Substitutions in a minibinder against HmoA

The target is the bacterial heme-degrading monooxygenase HmoA.

Target sequence: MVLEVADLRAADGGGEAFESTIRHGLDAVLSTSRGFVGYQLRRSVESPDRYLLMIEWASVEDHTVGFRESAAYEQWSAIVRPVFRGAPNVEHFALRASSTSER

Starting binder: DEFKLELMDRIIGGMLKYLEKKKDYSPETVRRNLDLLMSQFKSLGFEAETDEELLELVRKIDPKYVEAIEKLIEIAKQQ

A model of the two together, with the target as the first chain:
């Protein structure tokens, strides 16, 4: 399990239009990709045009080889390229510790 | 709905770009991509369960893709 973290800038400054594009693109194009586990989209409080798209993959290779060499990659690129300002910064992270507390 | 039509336009374009880059127009590959396209449109709320319905929908989305999709449908039927 690895977490892809894409640091994004919304070309339109952010909001529902940008968020809807990302959600529908993920649901229509990425959610059926081999190794896709799930995602979170978080908006920066300090910089409202900045988002982190966090996608969990079963392995780095599912993202960097499987997805990147598929039709889904071209389709995803076509959906999101018009709404990103610049290229996203993408890195992968392994889980080392976590906790959940509900009250 | 104009928003979802734009997404579908981009999805068609991405599929066509992928096929052109791979240069793999085998009937099996083409059929898989056409079926995937139908499934993706359905997830956006637009039903197309036959090749004829797919062409009708593509014509509404962006007429410039119709000829390309017609050719892919012909290839997919050559199994």
């Amino acid at each position: 399990m690895v977490l892809e973290v894409a640091d994004l800038r919304a070309a339109d400054g952010g909001g529902e239009a940008f968020e809807s594009t990302i959600r529908h693109g993920l649901d229509a194009v990425l959610s059926t990709s081999r190794g896709f586990v799930g995602y979170q989209l978080r908006r920066s409080v300090e910089s409202p045009d900045r988002y982190l798209l966090m996608i969990e993959w079963a392995s780095v290779e599912d993202h960097t080889v499987g997805f990147r060499e598929s039709a889904a990659y071209e389709q995803w690129s076509a959906i999101v390229r018009p709404v990103f300002r610049g290229a996203p910064n993408v890195e992968h992270f392994a889980l080392r510790a976590s906790s959940t507390s509900e009250r | 709905d104009e928003f979802k039509l734009e997404l579908m336009d981009r999805i068609i374009g991405g599929m066509l770009k992928y096929l052109e880059k791979k240069k793999d127009y085998s009937p099996e590959t083409v059929r898989r991509n056409l079926d995937l396209l139908m499934s993706q449109f359905k997830s956006l709320g637009f039903e197309a369960e036959t090749d004829e319905e797919l062409l009708e929908l593509v014509r509404k989305i962006d007429p410039k893709y119709v000829e390309a999709i017609e050719k892919l449908i012909e290839i997919a039927k050559q199994q």

Every structure here is predicted, and every binding outcome is inferred from those structures rather than measured.

With the starting binder as the reference, what happens when its Phe3 changes to Leu and Ile11 to Val?

Prediction: Computed binding drops sharply, and the variant has no reliable placement. In the binder's first helix, Phe3 lies against target Ser20, Thr21 and His24, while Ile11 meets target Val29, Gln75 and Ile79. Both replacements are smaller and may leave gaps, but their effects cannot be separated here.

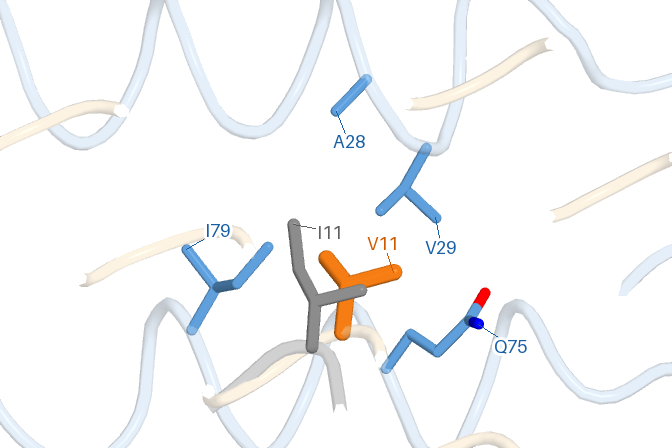
Binder Ile11 to Val near target Val29, Gln75 and Ile79, with the old side chain gray, the new one orange and target residues blue. These views use one predicted model apiece and draw its polar contacts as dashes; a bond that most other predictions lack is treated as absent in the text.

How does the binder fare with Arg10 to Asn and Tyr18 to Arg?

Prediction: It ranks far lower, with no convincing complex. In the first helix, Arg10 rests on target Ala78, Ile79 and Pro82 and hydrogen-bonds to the Ile79 backbone, while Tyr18 covers target Ser70, Ala71 and Glu74. Asparagine's shorter reach, the missing ring or both could be responsible.

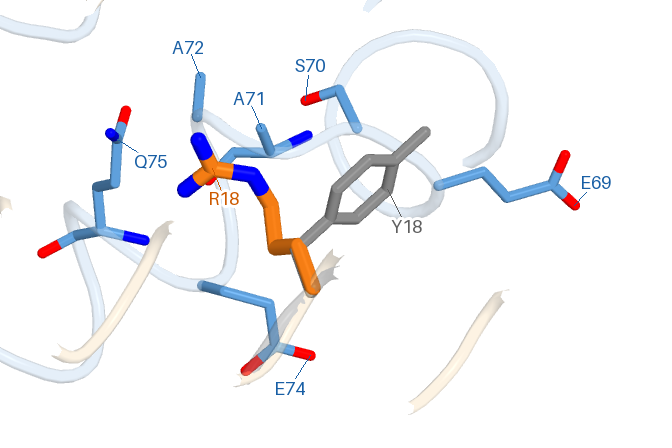
Binder Tyr18 to Arg, overlaid on the reference pose, near target Ser70, Ala71 and Glu74.

What does binder Tyr18 to Asn do alone?

Prediction: The variant is much less likely to bind, by the model, and its position becomes uncertain. This isolates position 18. A small amide probably cannot replace the broad surface that tyrosine lays over target Ser70, Ala71 and Glu74.

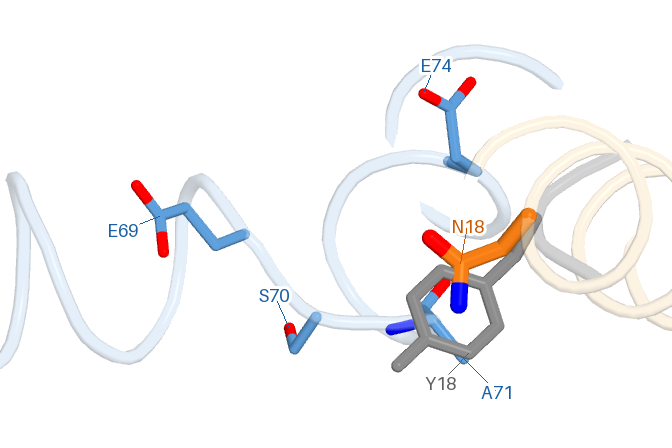
Binder Tyr18 to Asn beside target Glu69, Ser70, Ala71 and Glu74.

What if binder Leu7 changes to His and Tyr18 to Phe?

Prediction: Computed binding goes down. Leu7, in the first helix, touches target His24. His7 hydrogen-bonds to that residue and also reaches target Thr21 and Ile79, but binder Phe3 loses its contacts. Phe18 keeps tyrosine's partners. The cost could lie in burying a polar histidine, disturbing Phe3 or removing the tyrosine hydroxyl, so a new hydrogen bond is no guarantee of a gain.

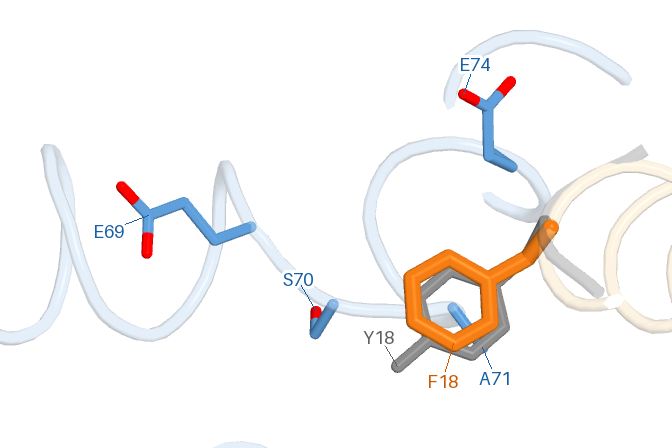
Binder Tyr18 to Phe beside target Glu69, Ser70, Ala71 and Glu74.

How does pairing Leu7 to Ile with Ser43 to Asn affect the binder?

Prediction: This variant ranks higher and becomes the reference. Ile7 keeps target His24 and adds Thr21 and Ile79. In the binder's second helix, Asn43 settles against target Ala28, which serine only grazed. Binder Phe3 trades target Thr21 and His24 for Ala17. A closer fit at either substituted position could explain the gain.

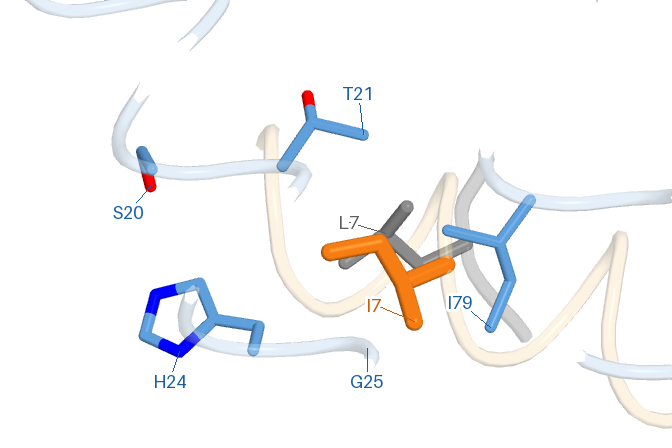
Binder Leu7 to Ile near target Thr21, His24 and Ile79.

What follows from changing binder Lys4 to Asn and Ile11 to Trp?

Prediction: The pair is expected to hurt badly, and no dependable binding arrangement emerges. In the reference, Lys4 of the first helix leans on target His24, and Ile11 sits among target Val29, Gln75 and Ile79. Tryptophan may be too bulky for that space, though shortening Lys4 could also contribute.

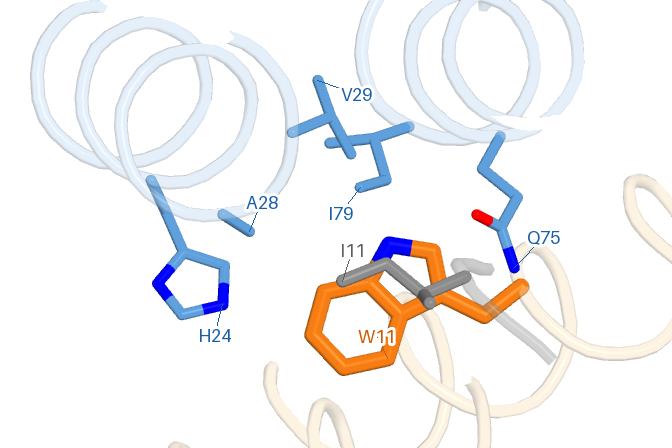
Binder Ile11 to Trp among target His24, Ala28, Val29, Gln75 and Ile79.

Where does Leu36 to Gln, in the binder's second helix, leave the design?

Prediction: It ranks about level with the reference, which keeps Leu36. Leucine contacts Thr32 in a target loop, whereas glutamine only brushes target Ala72 and Gln75. Binder Lys17 also no longer sits near the similarly charged target Arg81. Either these changes matter little or they offset each other.

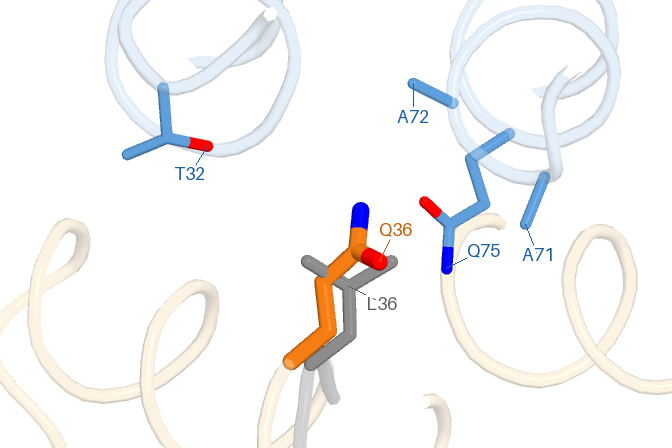
Binder Leu36 to Gln near target Thr32, Ala71, Ala72 and Gln75.

What is the effect of Phe3 to Leu together with Asn43 to Leu in the binder?

Prediction: Computed binding goes up, and both substitutions enter the reference. Leu3 keeps target Ser20 but gives up Ala17, binder Ile7 loses target Thr21, and Leu43 meets target Ala28 as asparagine did. These contacts do not explain the gain, although leucine may suit alanine's methyl group better than an amide does. Since Leu3 is tolerated here, Val11 becomes the likelier culprit in the first variant, albeit in a different background.

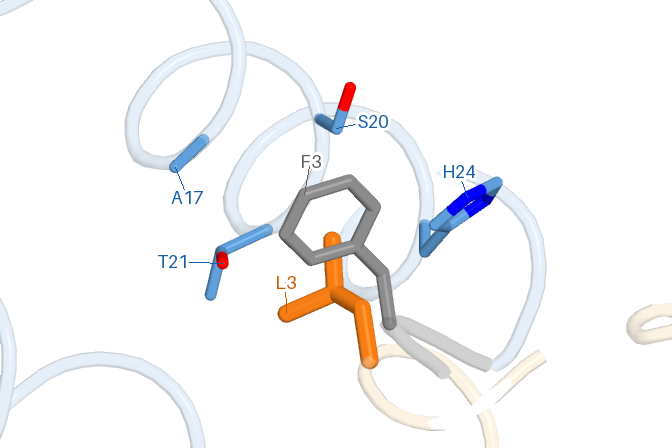
Binder Phe3 to Leu near target Ala17, Ser20, Thr21 and His24.

How does the binder respond to Gln40 to Thr in its second helix?

Prediction: It ranks far lower. Gln40 hydrogen-bonds to target Gln75, while the shorter threonine touches target Ala28 instead. The hydrogen bond from the binder's Ile11 backbone to Gln75 also disappears, as does the packing of binder Lys17 against target Glu74 and binder Leu44 against target His24. Glutamine's long amide plausibly holds Gln75 in place and steadies the surrounding interface.

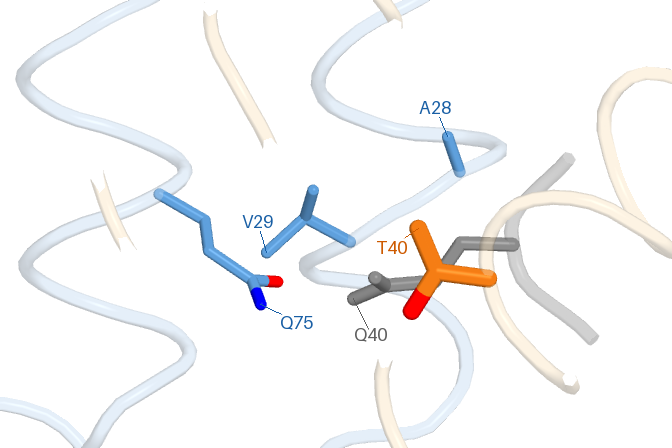
Binder Gln40 to Thr near target Ala28, Val29 and Gln75.

Suppose binder Arg10 changes to Leu and Gly14 to Arg. What results?

Prediction: Computed binding falls steeply. Leu10 retains target Ala78 and Ile79 but loses Pro82 and the backbone hydrogen bond. A helical turn away, Arg14 presses against target Glu74, Gln75 and Ala78, which glycine scarcely reached, and forms a salt bridge with Glu74. Binder Lys17 and Tyr18 stop packing against Glu74. The new arginine may crowd out useful neighbors, though removing Arg10 could matter as much.

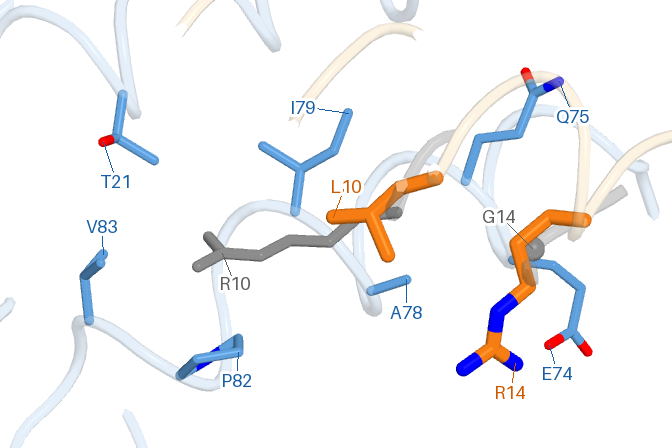
Binder Arg10 to Leu and Gly14 to Arg near target Glu74, Gln75, Ala78, Ile79 and Pro82.

What comes of binder Ile11 to Met?

Prediction: Computed binding is essentially unchanged, and Ile11 stays. Methionine preserves contact with target Val29 and Ile79 and the backbone hydrogen bond to Gln75, though it no longer packs against Gln75. A flexible nonpolar side chain of similar size apparently fills this space adequately.

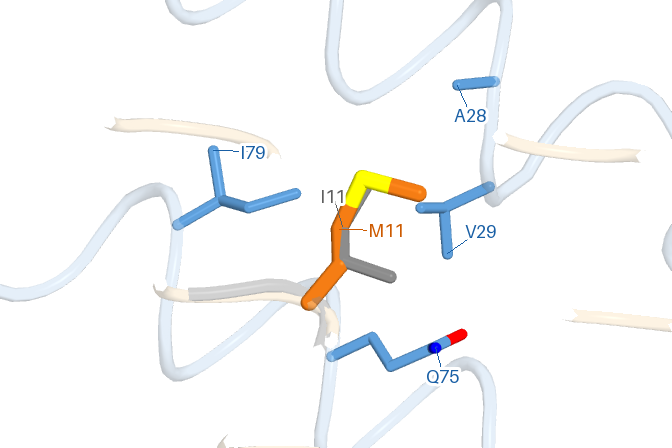
Binder Ile11 to Met among target Ala28, Val29, Gln75 and Ile79.

What happens when binder Gln40 to Thr is combined with Leu43 to Tyr?

Prediction: By the model, binding is far less likely, and the variant cannot be placed with confidence. Thr40 already did badly alone, where it lost the hydrogen bond to target Gln75. Tyrosine in place of the leucine facing target Ala28 brings no rescue, and its own effect remains unknown.

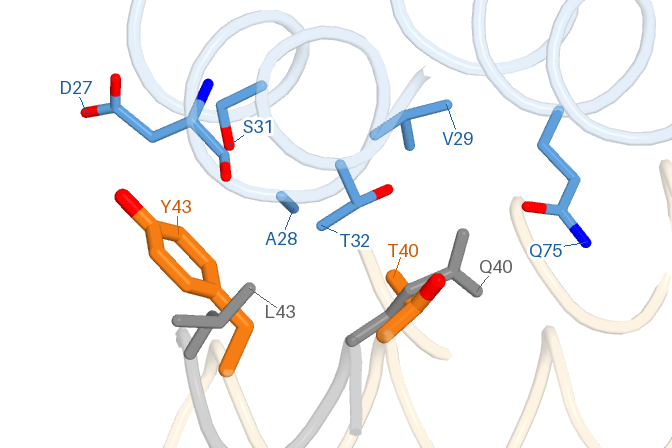
Binder Gln40 to Thr and Leu43 to Tyr near target Asp27, Ala28, Val29 and Gln75.

How does Met15 to Leu, in the binder's first helix, compare with the reference?

Prediction: The substitution is expected to help, and it joins the reference. Methionine lightly touches target Gln75, and leucine only skims Ala71 and Gln75, so the contacts offer little explanation. Leucine is less flexible and favors helices, and it might steady this part of the binder.

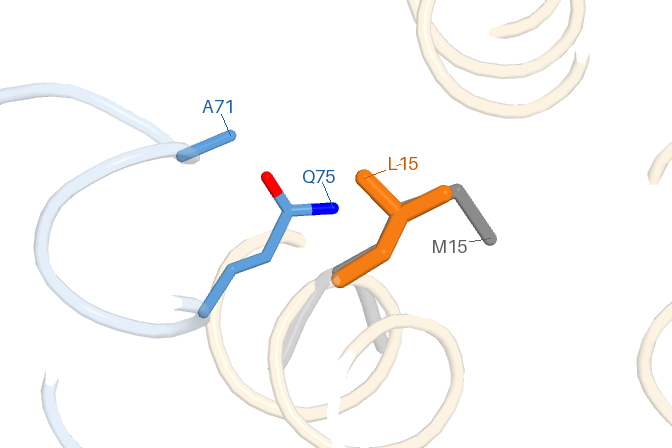
Binder Met15 to Leu near target Ala71 and Gln75.

What do Leu3 to Gln and Ile7 to Gln do to the binder?

Prediction: They send computed binding far down, leaving no trustworthy pose. In the reference, Leu3 lies on target Ser20, and Ile7 on target His24 and Ile79. Amides are costly to bury without hydrogen-bond partners, so the loss of nonpolar surface at either position is a plausible cause.

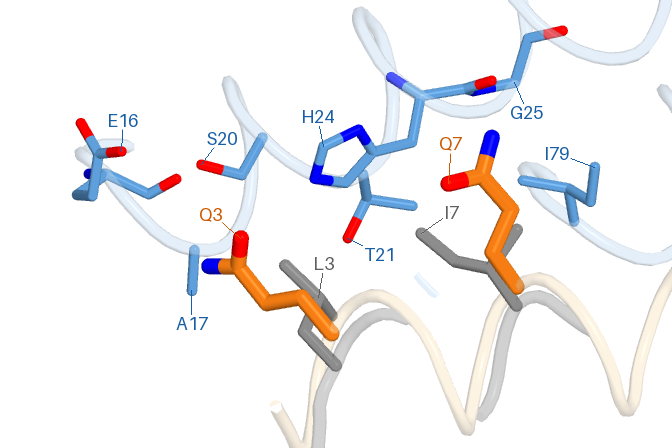
Binder Leu3 to Gln and Ile7 to Gln, overlaid on the reference pose, near target Ser20, His24 and Ile79.

Where does a binder with Arg10 to Glu and Leu36 to Tyr rank?

Prediction: It ranks much lower, and its placement is unresolved. Glutamate cannot donate the hydrogen bond that arginine's side chain can offer the target's Ile79 backbone, and it reverses the charge. Binder Leu36 by now only grazes target Ala71 and Gln75, and it tolerated glutamine earlier. Suspicion therefore falls on Glu10, although a bulky Tyr36 may also interfere.

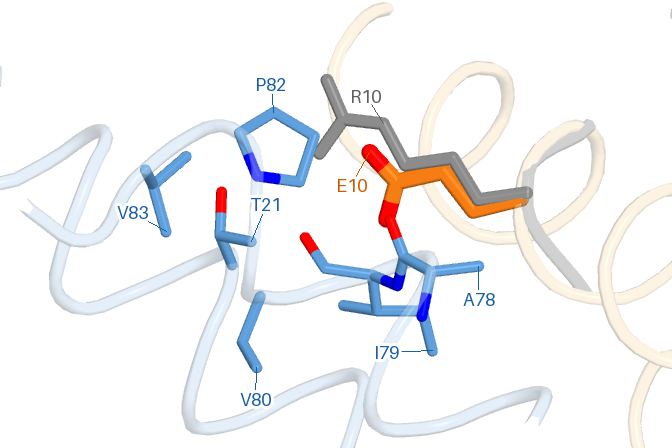
Binder Arg10 to Glu, overlaid on the reference pose, near target Ala78, Ile79 and Pro82.

What if binder Tyr18 changes to Gly and Leu43 to Met?

Prediction: Together they are expected to hurt greatly. Gly18 hardly reaches target Ala71 and Glu74, and binder Ile11 stops packing against target Gln75. Met43 keeps target Ala28 and adds Asp27, while binder Lys21 and Gln40 gain packing against target Glu74 and Ala28, respectively. These additions do not compensate. The missing ring is the likeliest cause, given the result with Asn18, and glycine may also loosen the helix.

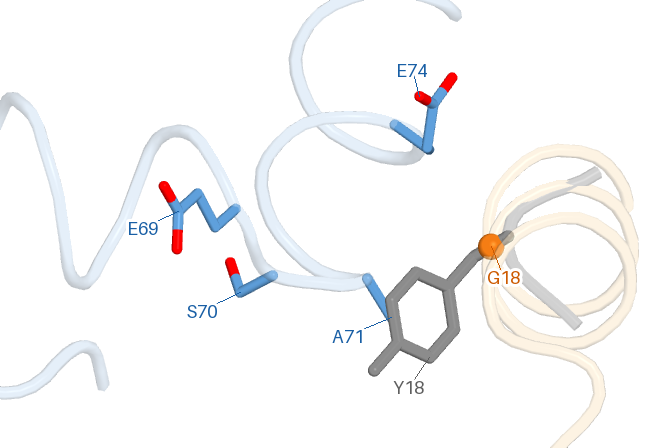
Binder Tyr18 to Gly beside target Glu69, Ser70, Ala71 and Glu74.

The best design overall carries Phe3 to Leu, Leu7 to Ile, Met15 to Leu and Ser43 to Leu, the last by way of Asn. It ranks far higher than the starting binder, and its interface is predicted with confidence.

Final binder: DELKLEIMDRIIGGLLKYLEKKKDYSPETVRRNLDLLMSQFKLLGFEAETDEELLELVRKIDPKYVEAIEKLIEIAKQQ

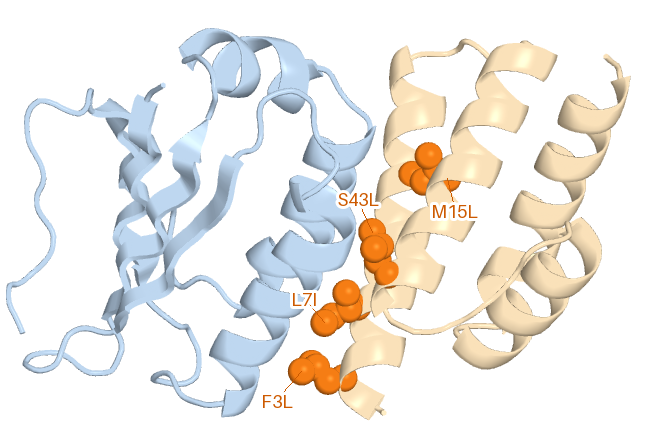
The whole final complex, with the target pale blue, the binder pale orange and side chains that differ from the start as orange spheres.

The predictions favor a binder whose first helix lays medium-sized nonpolar side chains along the target: Leu3 at Ser20, Ile7 at His24 and Ile79, and Ile or Met at position 11 against Val29 and Ile79. From the second helix, Leu43 and Leu44 cover target Ala28. Leucine is also preferred to methionine at binder position 15, despite little direct contact.

Single substitutions give the clearest support to binder Tyr18, whose ring spans target Ser70, Ala71 and Glu74, and to binder Gln40, whose amide reaches target Gln75. Binder Arg10 appears to supply a long hydrogen-bond donor for the target's Ile79 backbone, though it changes only in paired substitutions. Binder Lys17 and Lys21 form salt bridges with target Glu74, but their importance is untested.

The predictions argue against removing the ring at binder position 18 or shortening Gln40 to Thr. With less certainty, they disfavor replacing Arg10, putting Val or Trp at position 11, adding bulk at Gly14 and making positions 3 and 7 polar.